# Fitting a nanobody to a helix and a strand edge

The site on this DUF6968 domain-containing protein from a Chromatiales bacterium poses a mixed chemical problem. A helical face carries greasy side chains among charged ones, and beside it runs a strand with polar backbone groups and basic residues. A binder must cover the nonpolar surface while finding partners for any polar groups it shields from water.

The target sequence: MDVPIAKSEIIYCSTDGEELATVIQVGQLRQQDEQRWACDVEIPGVERKRTIHGDDSLHALILAMGFLADRLEYLVTTGASVLSPDTREPAPISKIVPRL

The starting nanobody: QVQLQESGGGLVQAGGSLRLSCAASGSTLDIYLMGWYRQAPGKEREFVAGIYSFGATVYADSVKGRFTISRDNAKNTVYLQMNSLKPEDTAVYYCAVLGFDGADYYYSDEEAYDYWGQGTQVTVSS

Backbone model:
């Protein structure tokens, strides 16, 4: 992701106990055609770049935040952990990726 | 692998109501978006309504204010409440699912959906 509009540093702990210091990234809103906008999301080493589409720039952003929140919850539910980098304690996903 | 089973279709008079259900089974933890499409005879399949895993909803303009999509996560079931039905709503209604690992997409891009139900007939008489 070239120039994110937002980012948050995390420590991702996989189910096999490996730790990865990484960053949640949200990309710039861009219009792709008359009817849709795009917002990219990415977590290097955890989630490949995803292009989330919406009807306007706000809609694309809201859907992108929802994708991140629920994807991270899914990973945690299936056995991974997301830690705060400064305390190394688990952080609630809603505190990291609030919905707009 | 996700399996989809629609139910709730039937014959109803104009102005009436129906509630469609779509039960998902299999690998349902990966579902990001569940949607309803419909196809009238001789027409292309069109988007009706969708609901994201986080609860946001989207509707086609032709059904806004009349149809409501909802989700019961405990049952992995999506509902389409159809009120104020018109003869133009007559179609086969299909449930469709897109997973988190699917192609990058727009909610009304039918080619992006990974799994489809068999369809349920809705017939609205005048």
């Amino acid at each position: 992701m070239d120039v994110p509009i937002a980012k948050s540093e995390i420590i991702y702990c996989s189910t096999d106990g490996e730790e990865l210091a990484t960053v949640i990234q949200v990309g710039q809103l861009r219009q792709q055609d008359e009817q849709r906008w795009a917002c990219d999301v990415e977590i290097p080493g955890v989630e490949r770049k995803r292009t989330i589409h919406g009807d306007d720039s706000l809609h694309a952003l809201i859907l992108a935040m929802g994708f991140l929140a629920d994807r991270l919850e899914y990973l945690v539910t299936t056995g991974a952990s997301v830690l705060s980098p400064d305390t190394r304690e688990p952080a609630p996903i809603s505190k990291i990726v609030p919905r707009l | 692998q996700v399996q989809l089973q629609e139910s709730g279709g039937g014959l109803v008079q104009a102005g009436g109501s129906l509630r469609l259900s779509c039960a998902a089974s299999g690998s349902t933890l990966d579902i990001y978006l569940m949607g309803w499409y419909r196809q009238a005879p001789g027409k292309e399949r069109e988007f009706v309504a969708g609901i994201y895993s986080f609860g946001a909803t989207v509707y086609a303009d032709s059904v806004k204010g009349r149809f409501t999509i909802s989700r019961d996560n405990a049952k992995n079931t999506v509902y389409l409440q159809m009120n104020s039905l018109k003869p133009e709503d007559t179609a086969v209604y299909y449930c469709a699912v897109l997973g988190f690992d699917g192609a990058d997409y727009y909610y009304s891009d039918e080619e992006a959906y990974d799994y489809w139900g068999q369809g349920t007939q809705v017939t609205v008489s005048s």

Residues are numbered sequentially along each chain, not by an antibody scheme. All structures and changes in binding described here are computed, and none is measured. Each mutant is compared with the template, the best design up to that point.

## The side chains of CDR2 and CDR3

We begin with Y52M+F54T+F100N+Y106E. In the binder's CDR2, Tyr52 rests on target Leu63, and Phe54 covers target Leu63, Gly66 and Asp70. In CDR3, Phe100 lies against target Phe67, Asp70 and Arg71, and Tyr106 against target Arg36, His53 and Gly54.

In this binder, the mutations are predicted to reduce binding sharply. No reliable pose emerges. Removing so much aromatic surface plausibly explains the loss, but no single change can be blamed.

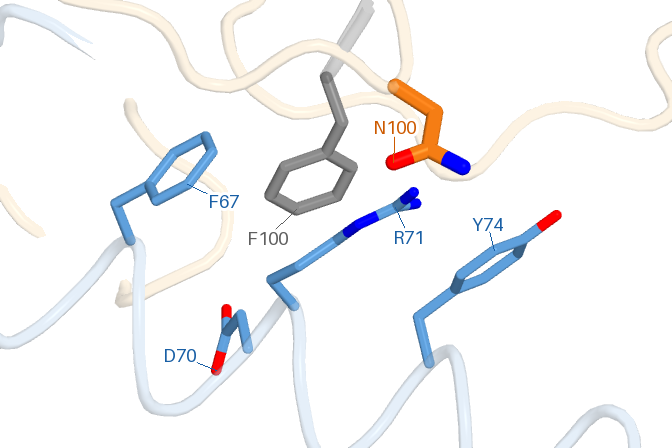
F100N, overlaid on the template's pose near target Phe67, Asp70, Arg71 and Tyr74, with the old side chain gray, the new one orange and target residues blue. Here and below, any dashes link polar atoms that lie close in one sampled model; the text follows the consensus of the predictions, so the two can differ.

F54L+A56S+D104I+Y106N again replaces binder Phe54 and Tyr106, along with Ala56, which grazes target Leu63, and Asp104, which grazes target His53. Relative to the template, the predicted association is far weaker. The mutant's placement is uncertain, so we can only suspect the loss of the rings.

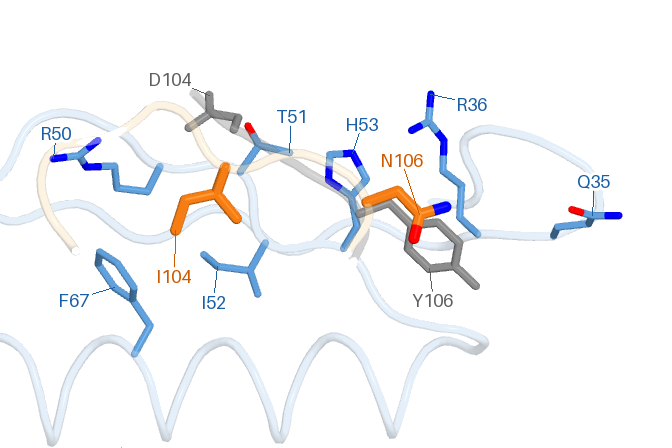
Y106N and D104I, overlaid on the template's pose near target Arg36, Thr51 and His53.

Y107Q changes a CDR3 tyrosine that both lies against target Asp55 and hydrogen-bonds to it. Given this mutation, the binder is expected to bind much worse, and it finds no convincing pose. Glutamine can also donate a hydrogen bond, which suggests that the ring's shape and reach matter.

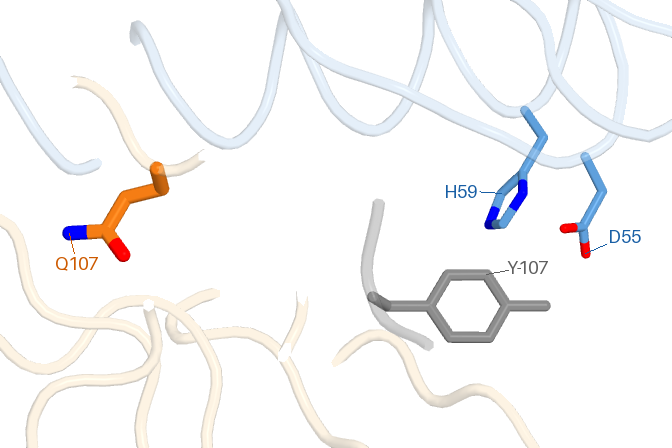
Y107Q, overlaid on the template's pose beside target Asp55 and His59.

## CDR3 along the strand

D104E lengthens the binder aspartate that only brushes target His53. By the prediction, it probably improves binding, and the mutant becomes the template.

Glu104 packs against target Thr51 and hydrogen-bonds to His53. The backbone of binder Ala103 now pairs with that of target Thr51, and the backbone of binder Tyr105 with target Thr51 and His53. This sheet-like pairing may outweigh the loss of CDR1 contacts with target Tyr74 and of the salt bridge from binder Asp101 to target Arg50.

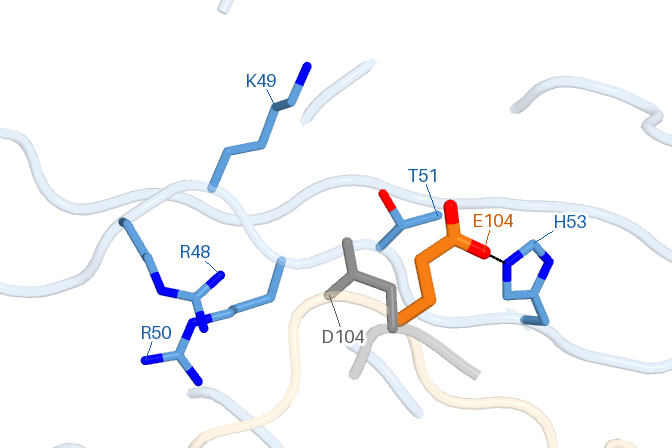
D104E beside target Arg50, Thr51 and His53.

Y107P again replaces the binder ring lying on target Asp55. Provided this mutation is present, the binder's modelled hold loosens greatly. Pro107 makes no lasting contact, the pose shifts, and backbone hydrogen bonds to target Arg48 and Arg50 disappear. Like glutamine, proline presumably cannot supply both a flat face and a well-placed donor.

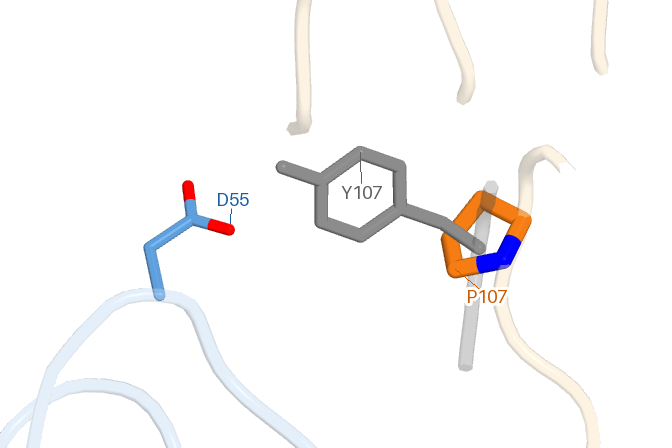
Y107P beside target Asp55.

## CDR1 and the nearby CDR3 loop

Y32W enlarges a CDR1 residue that, in this template, packs on target Phe67 and hydrogen-bonds to the backbone of target Leu63. In this binder, the mutation boosts predicted binding and is carried forward.

Trp32 spans target Ile52, Phe67 and Asp70, and hydrogen-bonds to Asp70. An indole seems well suited here because it offers a broad nonpolar face with a donor on its edge.

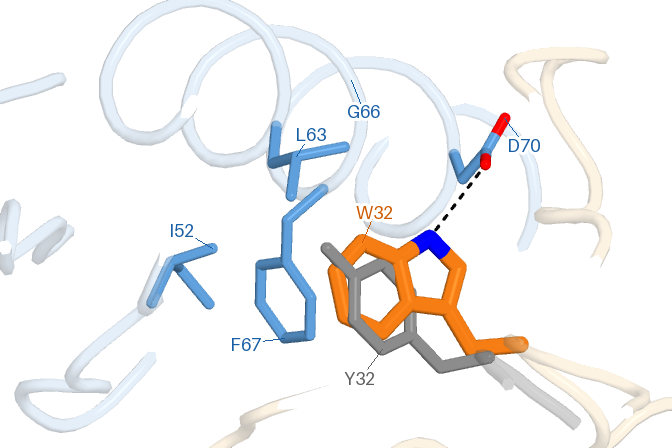
Y32W among target Ile52, Leu63, Phe67 and Asp70.

D101S alters a CDR3 residue whose backbone hydrogen-bonds to target Arg48. Relative to the template, the predicted association is about the same, so Asp101 stays. The backbone of Ser101 bonds to target Arg50 instead. Binder Glu104 gains a salt bridge to target Arg48, while Trp32 loses target Ile52 and Asp70, and these changes may roughly cancel.

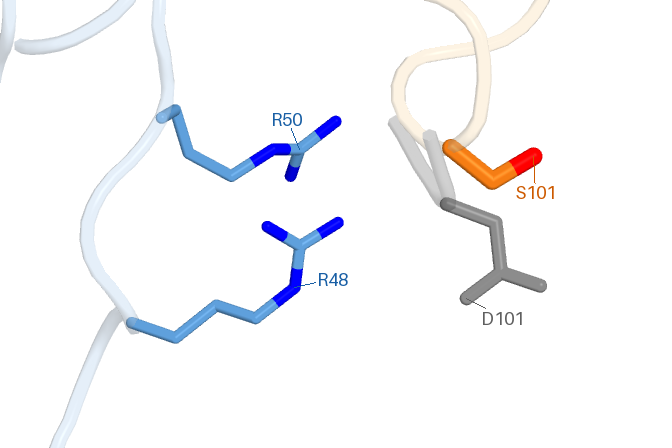
D101S near target Arg48 and Arg50.

M34R changes a CDR1 residue with no persistent target contact. If the binder is given this mutation, it is expected to bind better, and the mutant becomes the template. Arg34 makes no persistent contact either, and binder Ser53 loses its hydrogen bond to target Asp70. The contacts do not explain this gain.

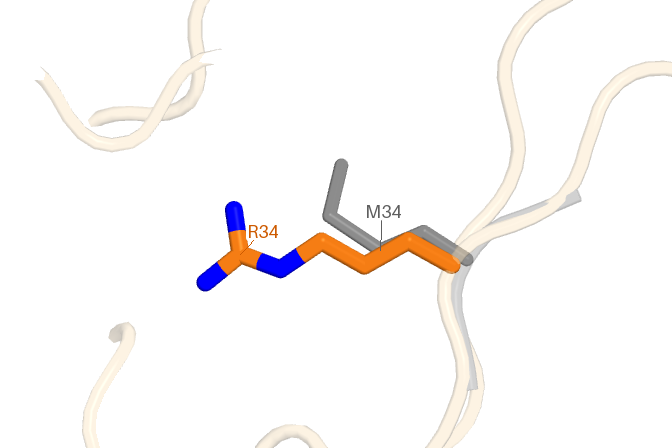
M34R, with no target residue close enough to be drawn.

W32M replaces the binder indole that bridges target Ile52, Phe67 and Asp70. The prediction is that it probably impairs binding severely. Met32 keeps only target Phe67, and binder Leu29 and Phe100 lose target Tyr74. Being hydrophobic is apparently insufficient, since methionine has neither tryptophan's breadth nor its donor.

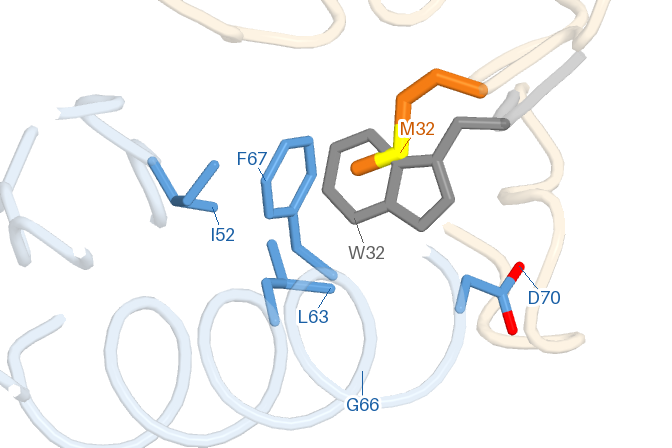
W32M among target Ile52, Phe67 and Asp70.

## The far end of CDR3 and its neighbors

Y106P replaces a binder tyrosine that now rests on target Arg36 and His53. Provided it is added to this template, the predicted hold loosens greatly. Pro106 hardly reaches target Arg36, and binder Trp32 loses target Ile52 and its hydrogen bond to Asp70. In this loop, proline may cost both local packing and the seating of other residues.

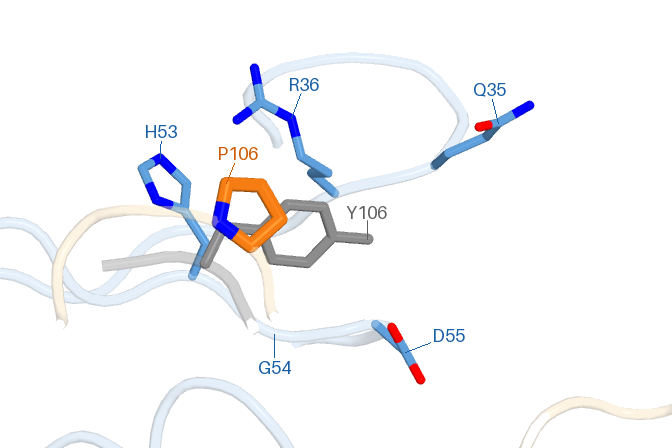
Y106P near target Arg36, His53 and Asp55.

Y105L changes the binder residue that pairs its backbone with target Thr51 and His53, packs on Ile52 and Phe67, and hydrogen-bonds to Arg50. In this binder, the mutation reduces predicted binding.

Leu105 preserves the pairing and the packing, but the bond to target Arg50 goes, as does binder Trp32's contact with target Asp70. Retaining the nonpolar contacts may be why the loss is not larger.

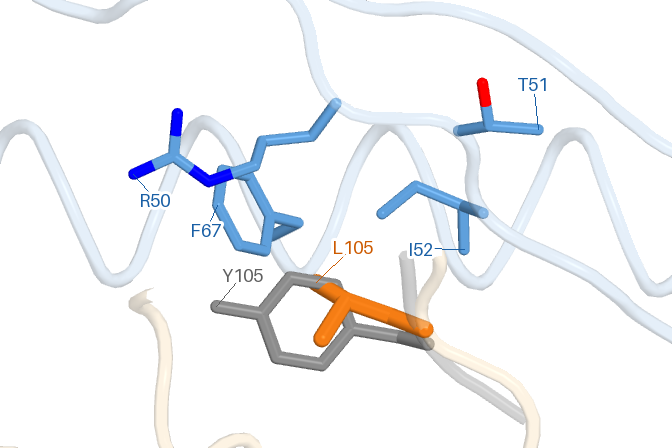
Y105L beside target Arg50, Thr51, Ile52 and Phe67.

L29Y+V58R+D101N+Y106R touches several regions. Binder Leu29 rests on target Tyr74, Val58 skims target His59, Asp101 bonds through its backbone to target Arg48, and Tyr106 lies on target Arg36 and His53. Relative to the template, the mutations weaken the modelled association.

Arg58 and Arg106 both form salt bridges with target Asp55, and Tyr29 keeps target Tyr74. However, Asn101 scarcely reaches target Arg50, and binder Trp32 loses target Ile52 and Asp70. Exposed salt bridges often gain little over hydration, and here they may not repay those losses.

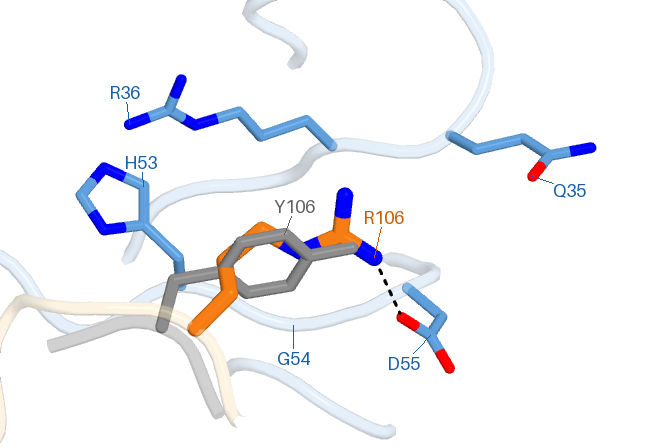
Y106R near target Arg36, His53 and Asp55.

L29S+W32Y+Y106E+Y107R replaces binder Leu29 on target Tyr74, Trp32 on target Ile52, Phe67 and Asp70, Tyr106 on target Arg36 and His53, and Tyr107 on target Asp55 and His59. Given this set, the binder is expected to bind far worse. No dependable pose results. The loss fits the earlier results at binder positions 32 and 107, though it isolates neither.

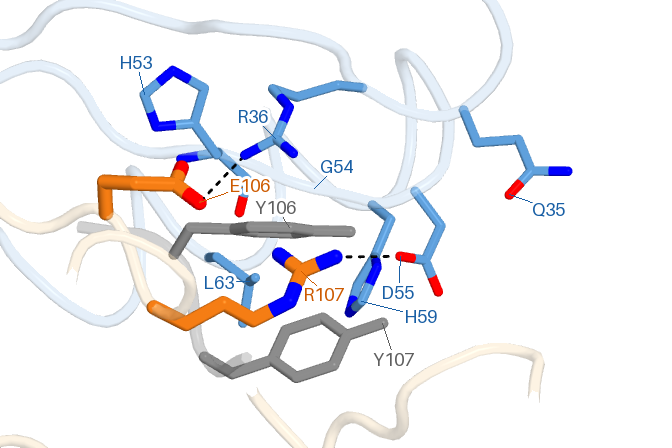
Y106E and Y107R near target Arg36, His53, Asp55 and His59.

L29S+L98R+E104D+Y106P also changes binder Leu29 and Tyr106. It adds Leu98, which has no steady target contact, and Glu104, which packs on target Thr51 and His53 and hydrogen-bonds to the latter. By the prediction, the combination probably improves binding, and it becomes the template.

Asp104 forms salt bridges with target Arg48 and Arg50 and hydrogen-bonds to Thr51 and His53. Binder Asp101 regains its salt bridge to target Arg50, while several backbone bonds to these arginines are lost. Pro106 now packs on target Arg36 and His53, Ser29 barely meets target Tyr74, and Arg98 stays out of steady contact.

Y106P alone was unfavorable, and E104D reverses an earlier gain. The loop may settle differently in this combination, but no individual mutation can take the credit.

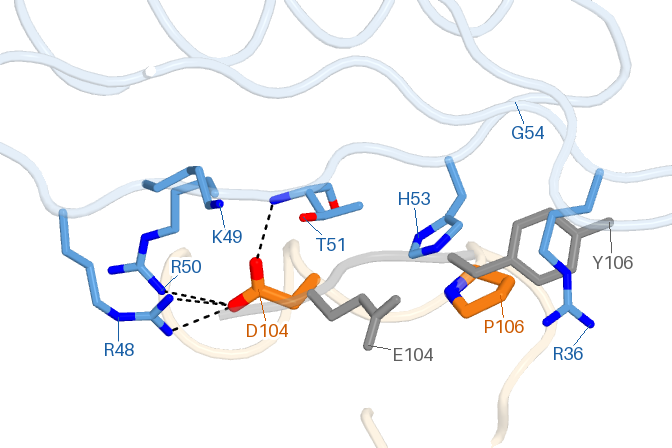
E104D and Y106P near target Arg36, Arg48, Arg50, Thr51 and His53.

## CDR2 on the helical face

F54L replaces the binder ring that covers target Ile62, Leu63, Gly66 and Asp70. Provided this mutation is present, the computed hold loosens greatly. Leu54 keeps the backbone hydrogen bond to target Asp70 but packs only on Gly66. Glycine leaves a shallow hollow on a helix, and a flat ring probably spans it better than a branched chain.

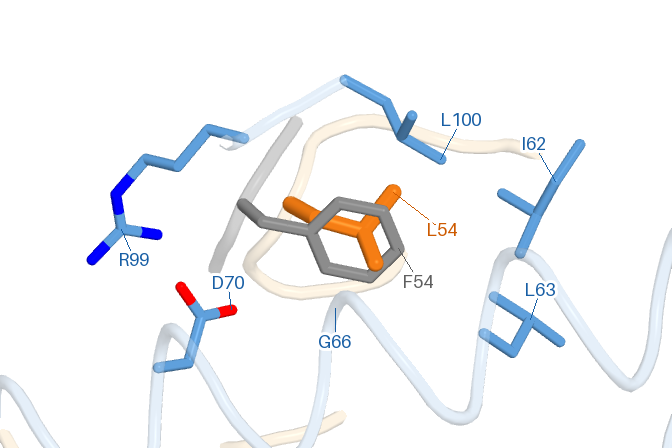
F54L beside target Ile62, Leu63, Gly66 and Asp70.

Y52F+F54Y+F100R+Y107R changes binder Phe54 again, together with Tyr52 on target Leu63, Phe100 on target Phe67, Asp70, Arg71 and Tyr74, and Tyr107 on target Asp55. In this binder, the set is predicted to reduce binding sharply, and no trustworthy pose is found. Arg100 might be repelled by target Arg71, and Tyr107 is lost again, so the subtler CDR2 swaps cannot be judged separately.

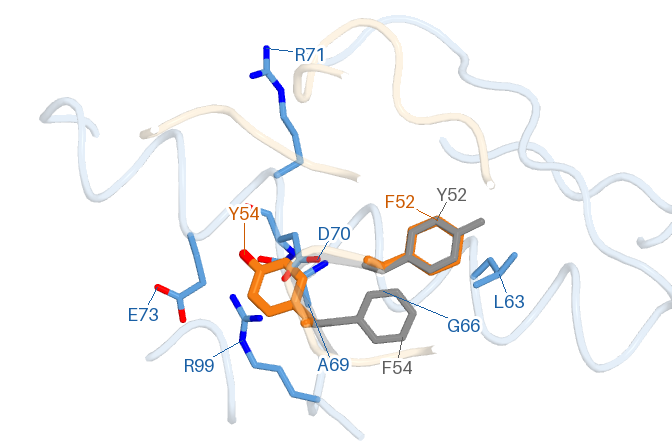
F54Y and Y52F, overlaid on the template's pose near target Leu63, Gly66 and Asp70.

## The interface as a whole

The best design carries L29S+Y32W+M34R+L98R+Y106P, with position 104 back at aspartate. It is predicted to bind far better than the starting nanobody, and its interface is modelled with confidence.

Its sequence: QVQLQESGGGLVQAGGSLRLSCAASGSTSDIWLRGWYRQAPGKEREFVAGIYSFGATVYADSVKGRFTISRDNAKNTVYLQMNSLKPEDTAVYYCAVRGFDGADYPYSDEEAYDYWGQGTQVTVSS

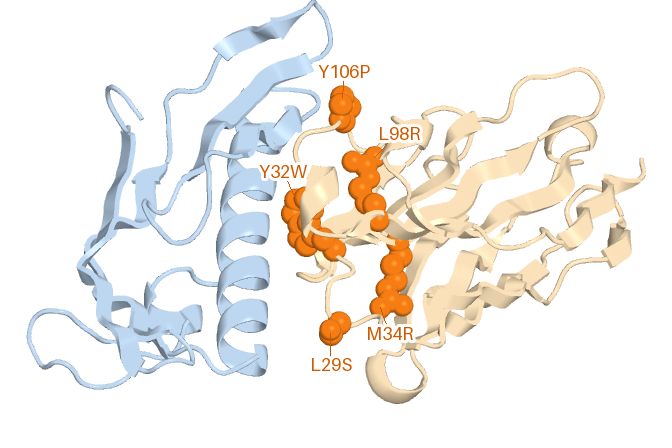
The final complex, with the target pale blue, the binder pale orange and side chains that differ from the start shown as orange spheres.

On the helical face, the predictions favor broad aromatic side chains: tryptophan at binder position 32, reaching from target Ile52 to Phe67 and Asp70, and phenylalanine at 54, over target Gly66. Binder Tyr52 and Phe100 extend this cover, although neither is tested alone.

Along the strand, they favor tyrosine at binder position 105, an acidic residue at 104 within reach of target His53 or Arg48 and Arg50, and tyrosine at 107 against target Asp55. The best length for the acid, and whether proline suits position 106, appear to depend on the rest of the binder. Binder Arg34 helps for reasons the contacts leave open.

The predictions argue against trading the rings at binder positions 32, 54, 105 and 107 for smaller or nonaromatic side chains, and against accepting new salt bridges at the expense of that packing.